# Side-chain choices for binding a MerR family regulator

How does a small protein hold on to a surface that mixes charged arginines, small serines and aromatic rings? Polar groups give up water when buried and need partners in return, while rings need something to lie against. An 82-residue minibinder meets this problem on its target, a MerR family DNA-binding transcriptional regulator from Actinomycetes. Every structure and binding outcome here comes from computation, not experiment.

Target sequence: MRIGELAEATGVSSRSLRYYEEHGLIRSERTSGGWRDFDPSMVDRVVMIQHLFAAGLGSSTIDQVLPCLDATPEERNGEMERLFAEQAERLAAKQRDIERERETLQALRRETALPRVTP

Starting binder: GNEEIERIVLSVLEGKDLSQLEQIQADLTRDLNKDVVAKKTDVDPEDDEQVLYIYFIDDDDRNRLVIVSFDENGEVLGLDIQ

Modelled complex:
């Protein structure tokens, strides 16, 4: 399928798909006309890459994870688990920071929301 | 946040094309207040588009990537932030 068809099937922009291809995250062959031809299996792969970005993984981490998804789970599980655990801890830390900020704002709102009584 | 990054990037790119890559990188470095590396692609023969990649490290020490596409006339078609 062409890059535009892959974009339509996945909801991912052609510019992001080009980035994925340039960094080896997806693969195409070139036709005699010079355009990209993607195997239909790339649809599921692009969707997986998008989920990894949505979970907060950077492109370098995704590049490390994708070969593990192609290899046997036993051979790659330990390193993949470590990378995922690191990202989960980063997200948890951000969540705690957001909660603290929200609680601080709510406390300030309670302290300043009391009506001022005038004679 | 991503909205401020997008706003700054689009503001810097207004009225420019990719022949001005060094100026774009300098303006982005100034306006994002980060060390920016900007790279462009060749014109893609499939759709005549070019792409600008903008790399920087954000306040959380994360590698950030902004991907901007341009049409054959140098107009911005869209922007993604990773």
């Amino acid at each position: 399928m062409r890059i535009g068809e892959l974009a339509e099937a996945t909801g991912v922009s052609s510019r992001s798909l080009r980035y994925y291809e340039e960094h080896g995250l997806i693969r195409s062959e070139r036709t005699s006309g010079g355009w990209r031809d993607f195997d239909p299996s790339m649809v599921d792969r692009v969707v997986m890459i998008q989920h990894l970005f949505a979970a907060g993984l950077g492109s370098s981490t995704i590049d490390q994870v994708l070969p593990c998804l192609d290899a046997t789970p036993e051979e790659r599980n330990g390193e993949m688990e470590r990378l995922f655990a690191e990202q989960a801890e980063r997200l948890a830390a951000k969540q705690r920071d957001i909660e603290r900020e929200r609680e601080t704002l709510q406390a300030l709102r309670r302290e300043t929301a009391l009506p001022r009584v005038t004679p | 946040g991503n909205e401020e990054i997008e706003r700054i990037v689009l503001s810097v790119l207004e009225g420019k094309d990719l022949s001005q890559l060094e100026q774009i990188q300098a303006d982005l470095t100034r306006d994002l207040n980060k060390d920016v590396v900007a790279k462009k692609t060749d014109v893609d023969p499939e759709d005549d588009e070019q792409v600008l990649y903008i790399y920087f490290i954000d306040d959380d020490d994360r590698n950030r990537l902004v991907i901007v596409s341009f049409d054959e006339n140098g107009e911005v078609l869209g922007l993604d932030i990773q």

Each round makes one or more swaps in the baseline, the best binder so far.

## Round 1

For the Tyr53Phe and Ile67Lys variant, in which direction does predicted binding change?

Result: Downward, so the baseline stays. On the binder's strands, Tyr53 rests against target Tyr19 and hydrogen-bonds to target Glu22, while Ile67 lies against target Arg15 and Tyr19. The variant cannot be placed reliably. Losing the hydroxyl, putting a positive charge beside an arginine, or both could be responsible.

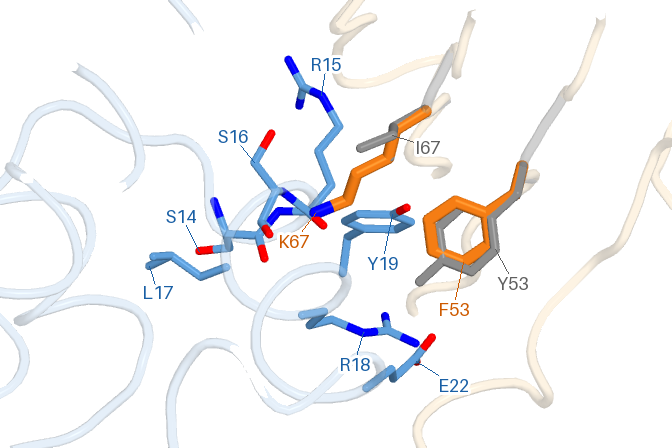
Tyr53Phe and Ile67Lys overlaid on the earlier pose near target Arg15, Tyr19 and Glu22, with old side chains gray, new ones orange and target residues blue. Each close-up shows one of several predicted models, with close polar atoms joined by dashes; some don't hold up in repeat predictions, and the text doesn't count them.

## Round 2

If the baseline acquires Glu46Trp and Ile67Gln, which way is binding expected to move?

Result: Downward, most likely, and neither swap is kept. Binder Glu46, in a loop, forms salt bridges with target Arg2 and Arg36 and touches target Trp35. Tryptophan cannot supply that charge, and glutamine makes a hydrophobic contact polar. Either may hurt, but the variant has no dependable pose to show how.

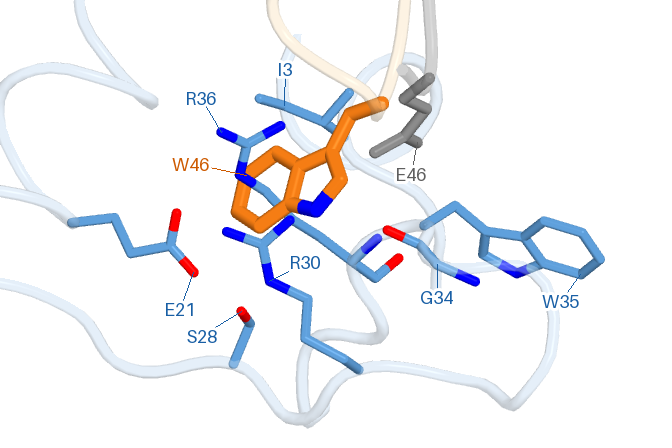
Glu46Trp overlaid on the earlier pose near target Arg30, Trp35 and Arg36.

## Round 3

If Glu49Met is the only difference from the baseline, does predicted binding remain the same?

Result: Yes, roughly, and the baseline stands. Glutamate and methionine at this loop position both merely graze target Arg18, which suggests that the charge contributes little in this design.

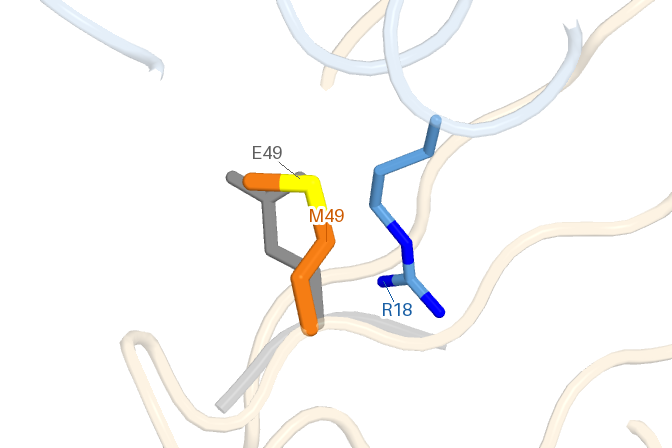
Glu49Met beside target Arg18.

## Round 4

For Asp44Glu with Gln82Tyr, what is the direction of any change in modelled binding?

Result: Upward, and both swaps enter the baseline. On the binder's fourth strand, Gln82 leans on target Phe53. Tyrosine keeps that contact and adds packing and hydrogen bonds with target Ser16 and Tyr20.

In the loop, binder Asp44 pairs with target Arg18 and Arg36, whereas Glu44 only brushes target Arg30 and Arg36. Binder Asp47 picks up a salt bridge to that same Arg36. The tyrosine looks the likelier source of the gain, but neither swap is tested alone.

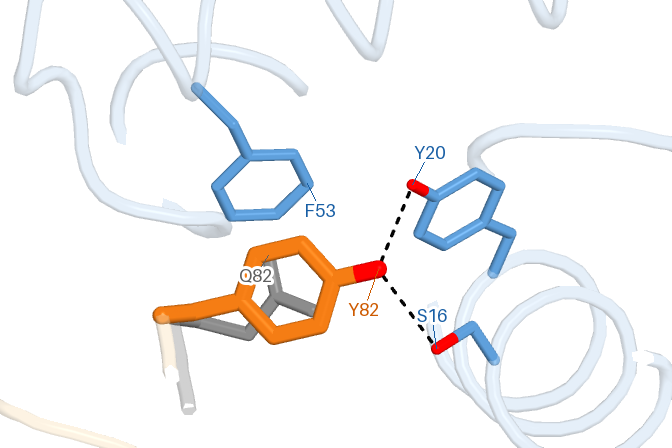
Gln82Tyr with target Ser16, Tyr20 and Phe53.

## Round 5

Suppose the baseline acquires Asp80Phe. Where does predicted binding go?

Result: Sharply downward, so aspartate stays. From the fourth strand, binder Asp80 hydrogen-bonds to target Ser13 and Ser16 and forms a salt bridge with target Arg15. Phenylalanine can make none of these bonds, and no reliable pose emerges. This polar spot appears to need a compact carboxylate.

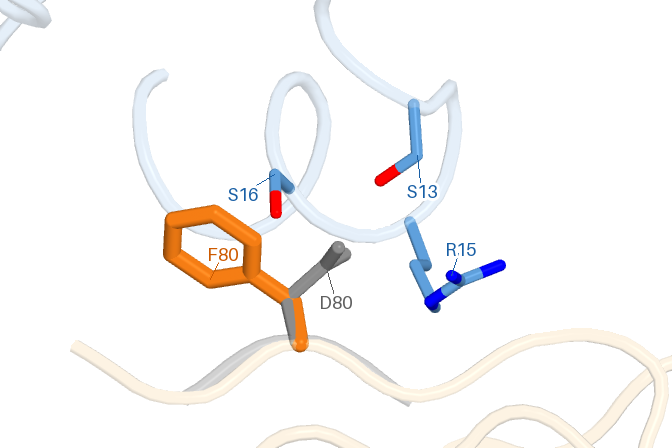
Asp80Phe overlaid on the earlier pose near target Ser13, Arg15 and Ser16.

## Round 6

With Val51Asp as the sole difference, does computed binding hold steady?

Result: No, it increases, and the swap is carried forward. On the binder's second strand, valine scarcely reaches target Arg15 and Arg18, while aspartate forms a salt bridge with the latter. Binder Glu44 also settles against target Arg18. The new pairing apparently outweighs two losses: binder Asp47's bridge to target Arg36 and binder Glu49's backbone hydrogen bond to target Arg18.

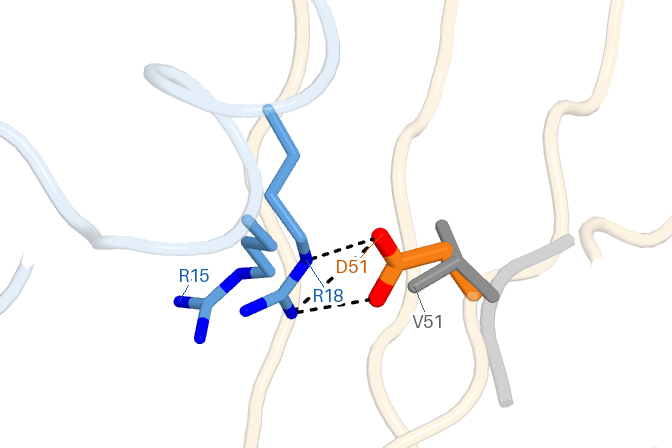
Val51Asp with target Arg15 and Arg18.

## Round 7

For the Gly78Gln and Tyr82Glu variant, which way does predicted binding shift?

Result: Far downward, and the baseline is unchanged. Binder Gly78, on the fourth strand, lies just within reach of target Arg15, so glutamine might crowd it. Glutamate removes the binder ring that meets target Tyr20 and Phe53. Without a trustworthy pose, both explanations remain tentative.

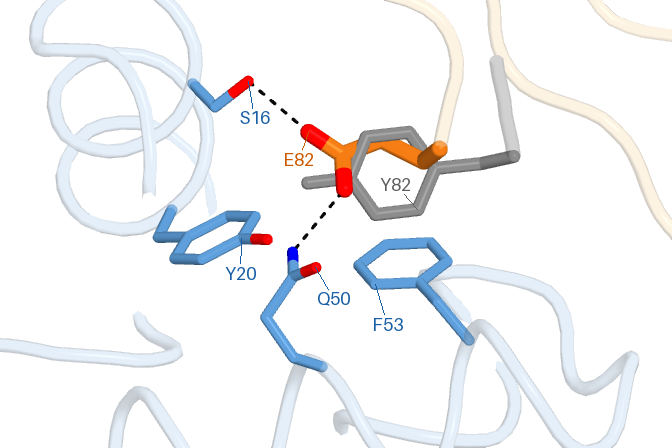
Tyr82Glu with target Ser16, Tyr20 and Phe53.

## Round 8

If the baseline takes on Arg62Phe and Asp80Asn, how is binding expected to move?

Result: Steeply downward, and both are discarded. Binder Arg62, on the third strand, sits near the like charge of target Lys94. Asparagine resembles binder Asp80 in size but cannot form its salt bridge with target Arg15. The variant's placement is uncertain. Lost negative charge is a plausible cause, though Arg62Phe may contribute.

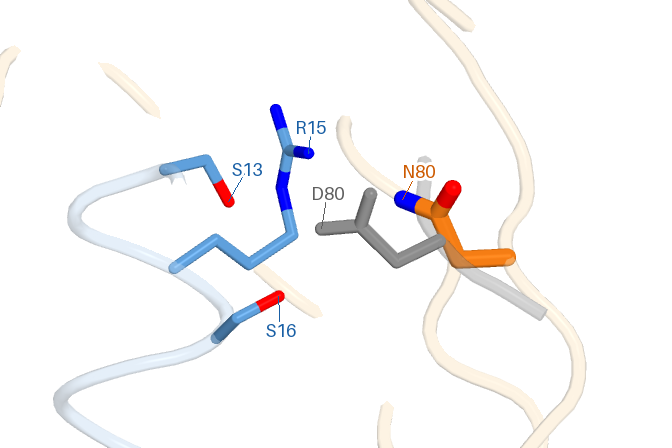
Asp80Asn with target Ser13, Arg15 and Ser16.

## Round 9

If only Asp60Ser and Arg62Glu differ from the baseline, is modelled binding the same?

Result: No, it decreases, so the baseline stays. Binder Asp60, in a loop, forms a salt bridge with target Lys94, while serine finds no lasting partner. Binder Glu62 removes the like-charge pairing with that lysine but only skims target Ser59 and Ser60. The lost bridge may outweigh the relief, although contacts also shift in the binder's acidic loop around Glu44.

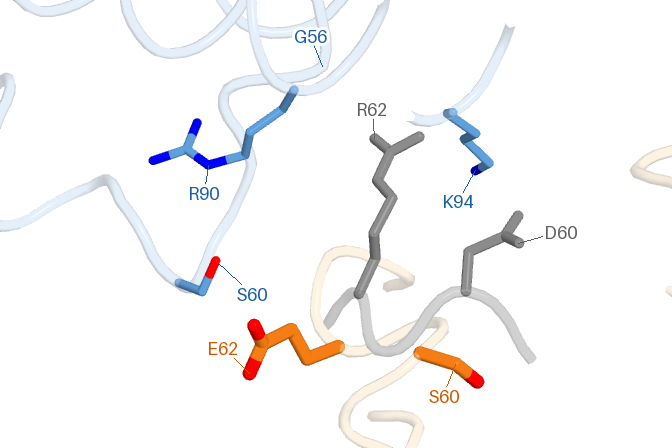
Asp60Ser and Arg62Glu with target Ser60, Arg90 and Lys94.

## Round 10

For Arg62Trp with Asp80Leu, what happens to predicted binding?

Result: It deteriorates greatly, and neither is kept. Leucine branches like aspartate but offers no polar partner to target Ser13, Arg15 or Ser16. No convincing pose is found, as in round 5, though a bulky tryptophan near target Lys94 could add to the damage.

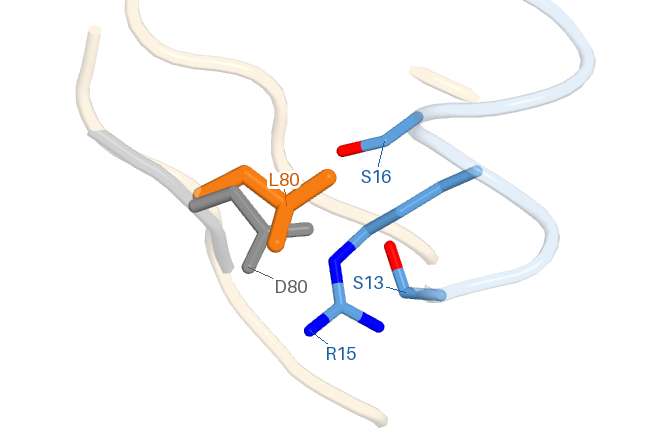
Asp80Leu overlaid on the earlier pose near target Ser13, Arg15 and Ser16.

## Round 11

Suppose the baseline acquires Glu46Leu and Tyr82Asp. Which way does computed binding move?

Result: A long way down, leaving the baseline in place. Binder Glu46 rests on target Trp35, and the pose is too uncertain to tell whether leucine does likewise. Aspartate probably cannot span target Ser16, Tyr20 and Phe53 as tyrosine does. This echoes round 7, again with a second swap clouding the cause.

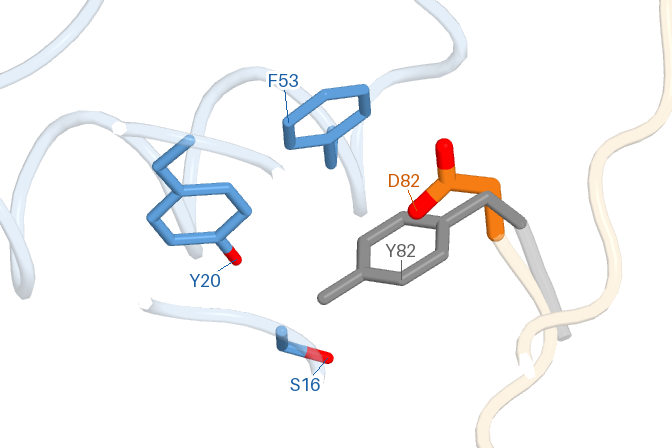
Tyr82Asp overlaid on the earlier pose near target Ser16, Tyr20 and Phe53.

## Round 12

With Glu49Phe and Arg62Phe as the only differences, does predicted binding stay level?

Result: No, it falls sharply, and both are dropped. In this baseline, unlike that of round 3, binder Glu49 forms a salt bridge with target Arg18, and phenylalanine offers only packing. Binder Phe62 hardly meets target Gln87 and Arg90, and binder Ser69 loses its hydrogen bond to target Arg15. New loop salt bridges to target Arg30 and Arg36 apparently fail to compensate.

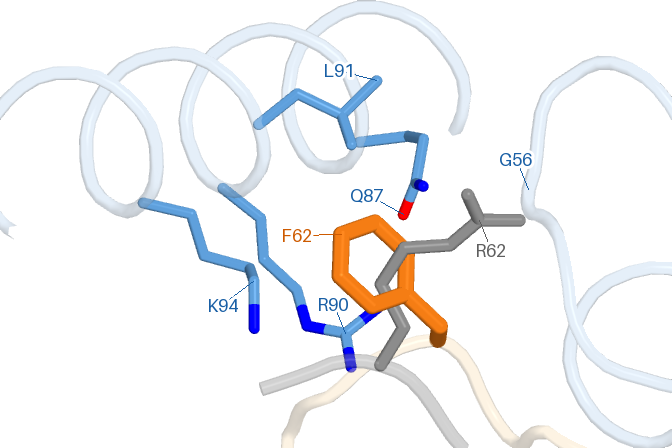
Arg62Phe near target Gln87, Arg90 and Lys94, with the old binder overlaid on the new pose.

## Round 13

For the Glu44Asp and Asp47Ser variant, in which direction does modelled binding change?

Result: Upward, making this the new baseline. Either acid at binder position 44 lies against target Arg18 and pairs with target Arg36, and either residue at binder position 47 just grazes that Arg18. These local contacts do not explain the gain. Elsewhere, binder Tyr53 now meets target His23 and binder Ile67 meets target Ser16, perhaps reflecting a closer overall fit.

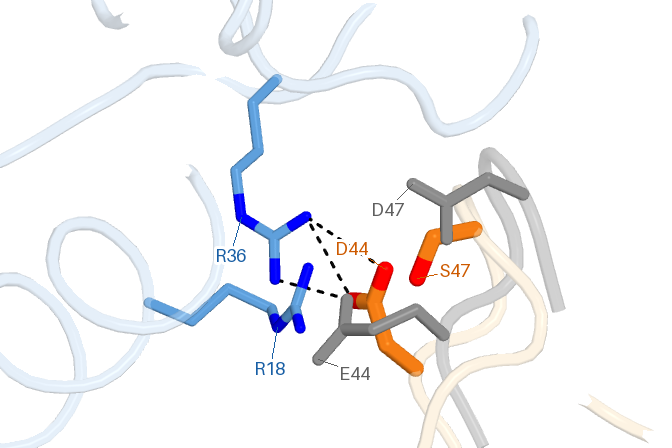
Glu44Asp and Asp47Ser with target Arg18 and Arg36.

## Round 14

If the baseline acquires Thr41Ser and Arg62Lys, where is binding expected to go?

Result: Downward, most likely, so neither is adopted. Threonine and serine in the binder loop both brush target Glu22. Binder Arg62 lies near target Arg90 and Lys94, whereas lysine settles on target Gly56.

Binder Glu49 loses its bridge to target Arg18, and binder Asp60 its packing on target Lys94. Binder Asp42 gains contacts with target Glu22, but these bring like charges together. Such indirect shifts may explain the decline.

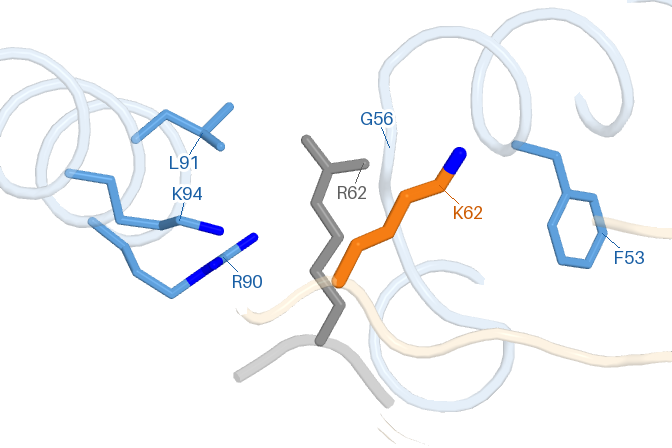
Arg62Lys with target Gly56, Arg90 and Lys94.

## Round 15

If Asp51Glu and Asp80Glu are the only changes, does predicted binding remain the same?

Result: No, it decreases greatly, and both aspartates stay. Each swap preserves charge while adding one methylene, yet the variant has no reliable pose. The extra length may misalign binder position 51 with target Arg18, binder position 80 with target Ser13, Arg15 and Ser16, or both.

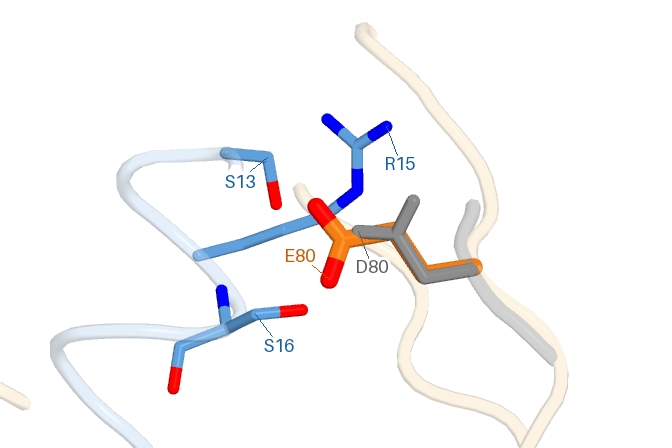
Asp80Glu overlaid on the earlier pose near target Ser13, Arg15 and Ser16.

## Round 16

For Glu14Lys with Asn63Glu, what is the direction of any change in computed binding?

Result: There is no clear change, and the baseline stands. Binder position 14, in a loop, makes no lasting target contact either way, nor does Asn63 on the binder's third strand. Its replacement, Glu63, touches target Gly58 and hydrogen-bonds to target Ser59 and Ser60. These bonds may only repay the cost of shedding water.

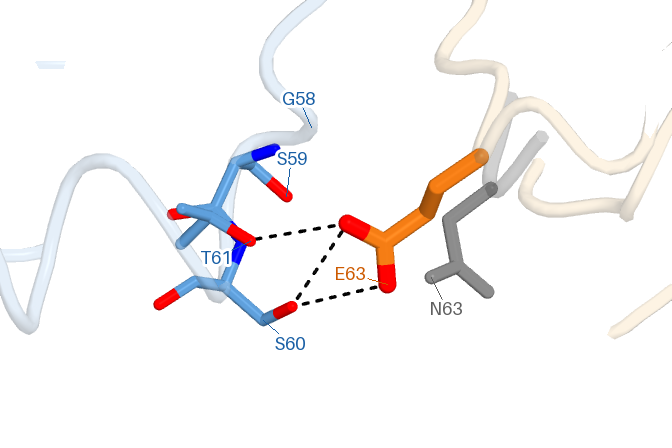
Asn63Glu with target Gly58, Ser59 and Ser60.

## What the target wants

The best design comes from round 13 and is predicted to bind far better than the start. It carries Asp47Ser, Val51Asp and Gln82Tyr, with binder position 44 back at aspartate.

Final binder: GNEEIERIVLSVLEGKDLSQLEQIQADLTRDLNKDVVAKKTDVDPESDEQDLYIYFIDDDDRNRLVIVSFDENGEVLGLDIY

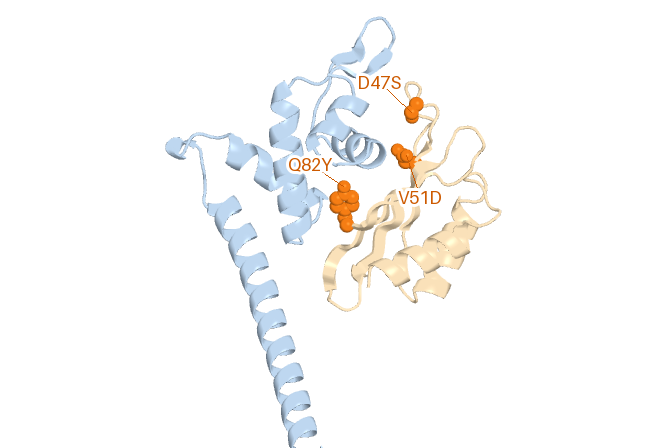
The final complex, with the target pale blue, the binder pale orange and side chains that differ from the start as orange spheres.

The predictions favor well-placed acids facing the target's arginines. Single swaps support binder Asp80, against target Ser13, Arg15 and Ser16, and binder Asp51, against target Arg18. The binder's Asp44, Glu46 and Glu49 add salt bridges to target Arg18 or Arg36.

They also favor rings and hydrophobic side chains over the target's aromatics. Binder Tyr82 meets target Tyr20 and Phe53 and supplies hydrogen bonds, while binder Tyr53, Leu65 and Ile67 cover target Tyr19. Nearby, binder Ser69 hydrogen-bonds to target Arg15.

Above all, the predictions argue against replacing binder Asp80. Paired swaps also caution against lengthening Asp51, putting an acid at position 82 or making position 67 polar in the binder. Binder Arg62 looks awkward beside positive target residues, yet every variant replacing it fares worse, always alongside another swap. Predicted binding here seems to depend on a side chain's reach and shape as well as its charge.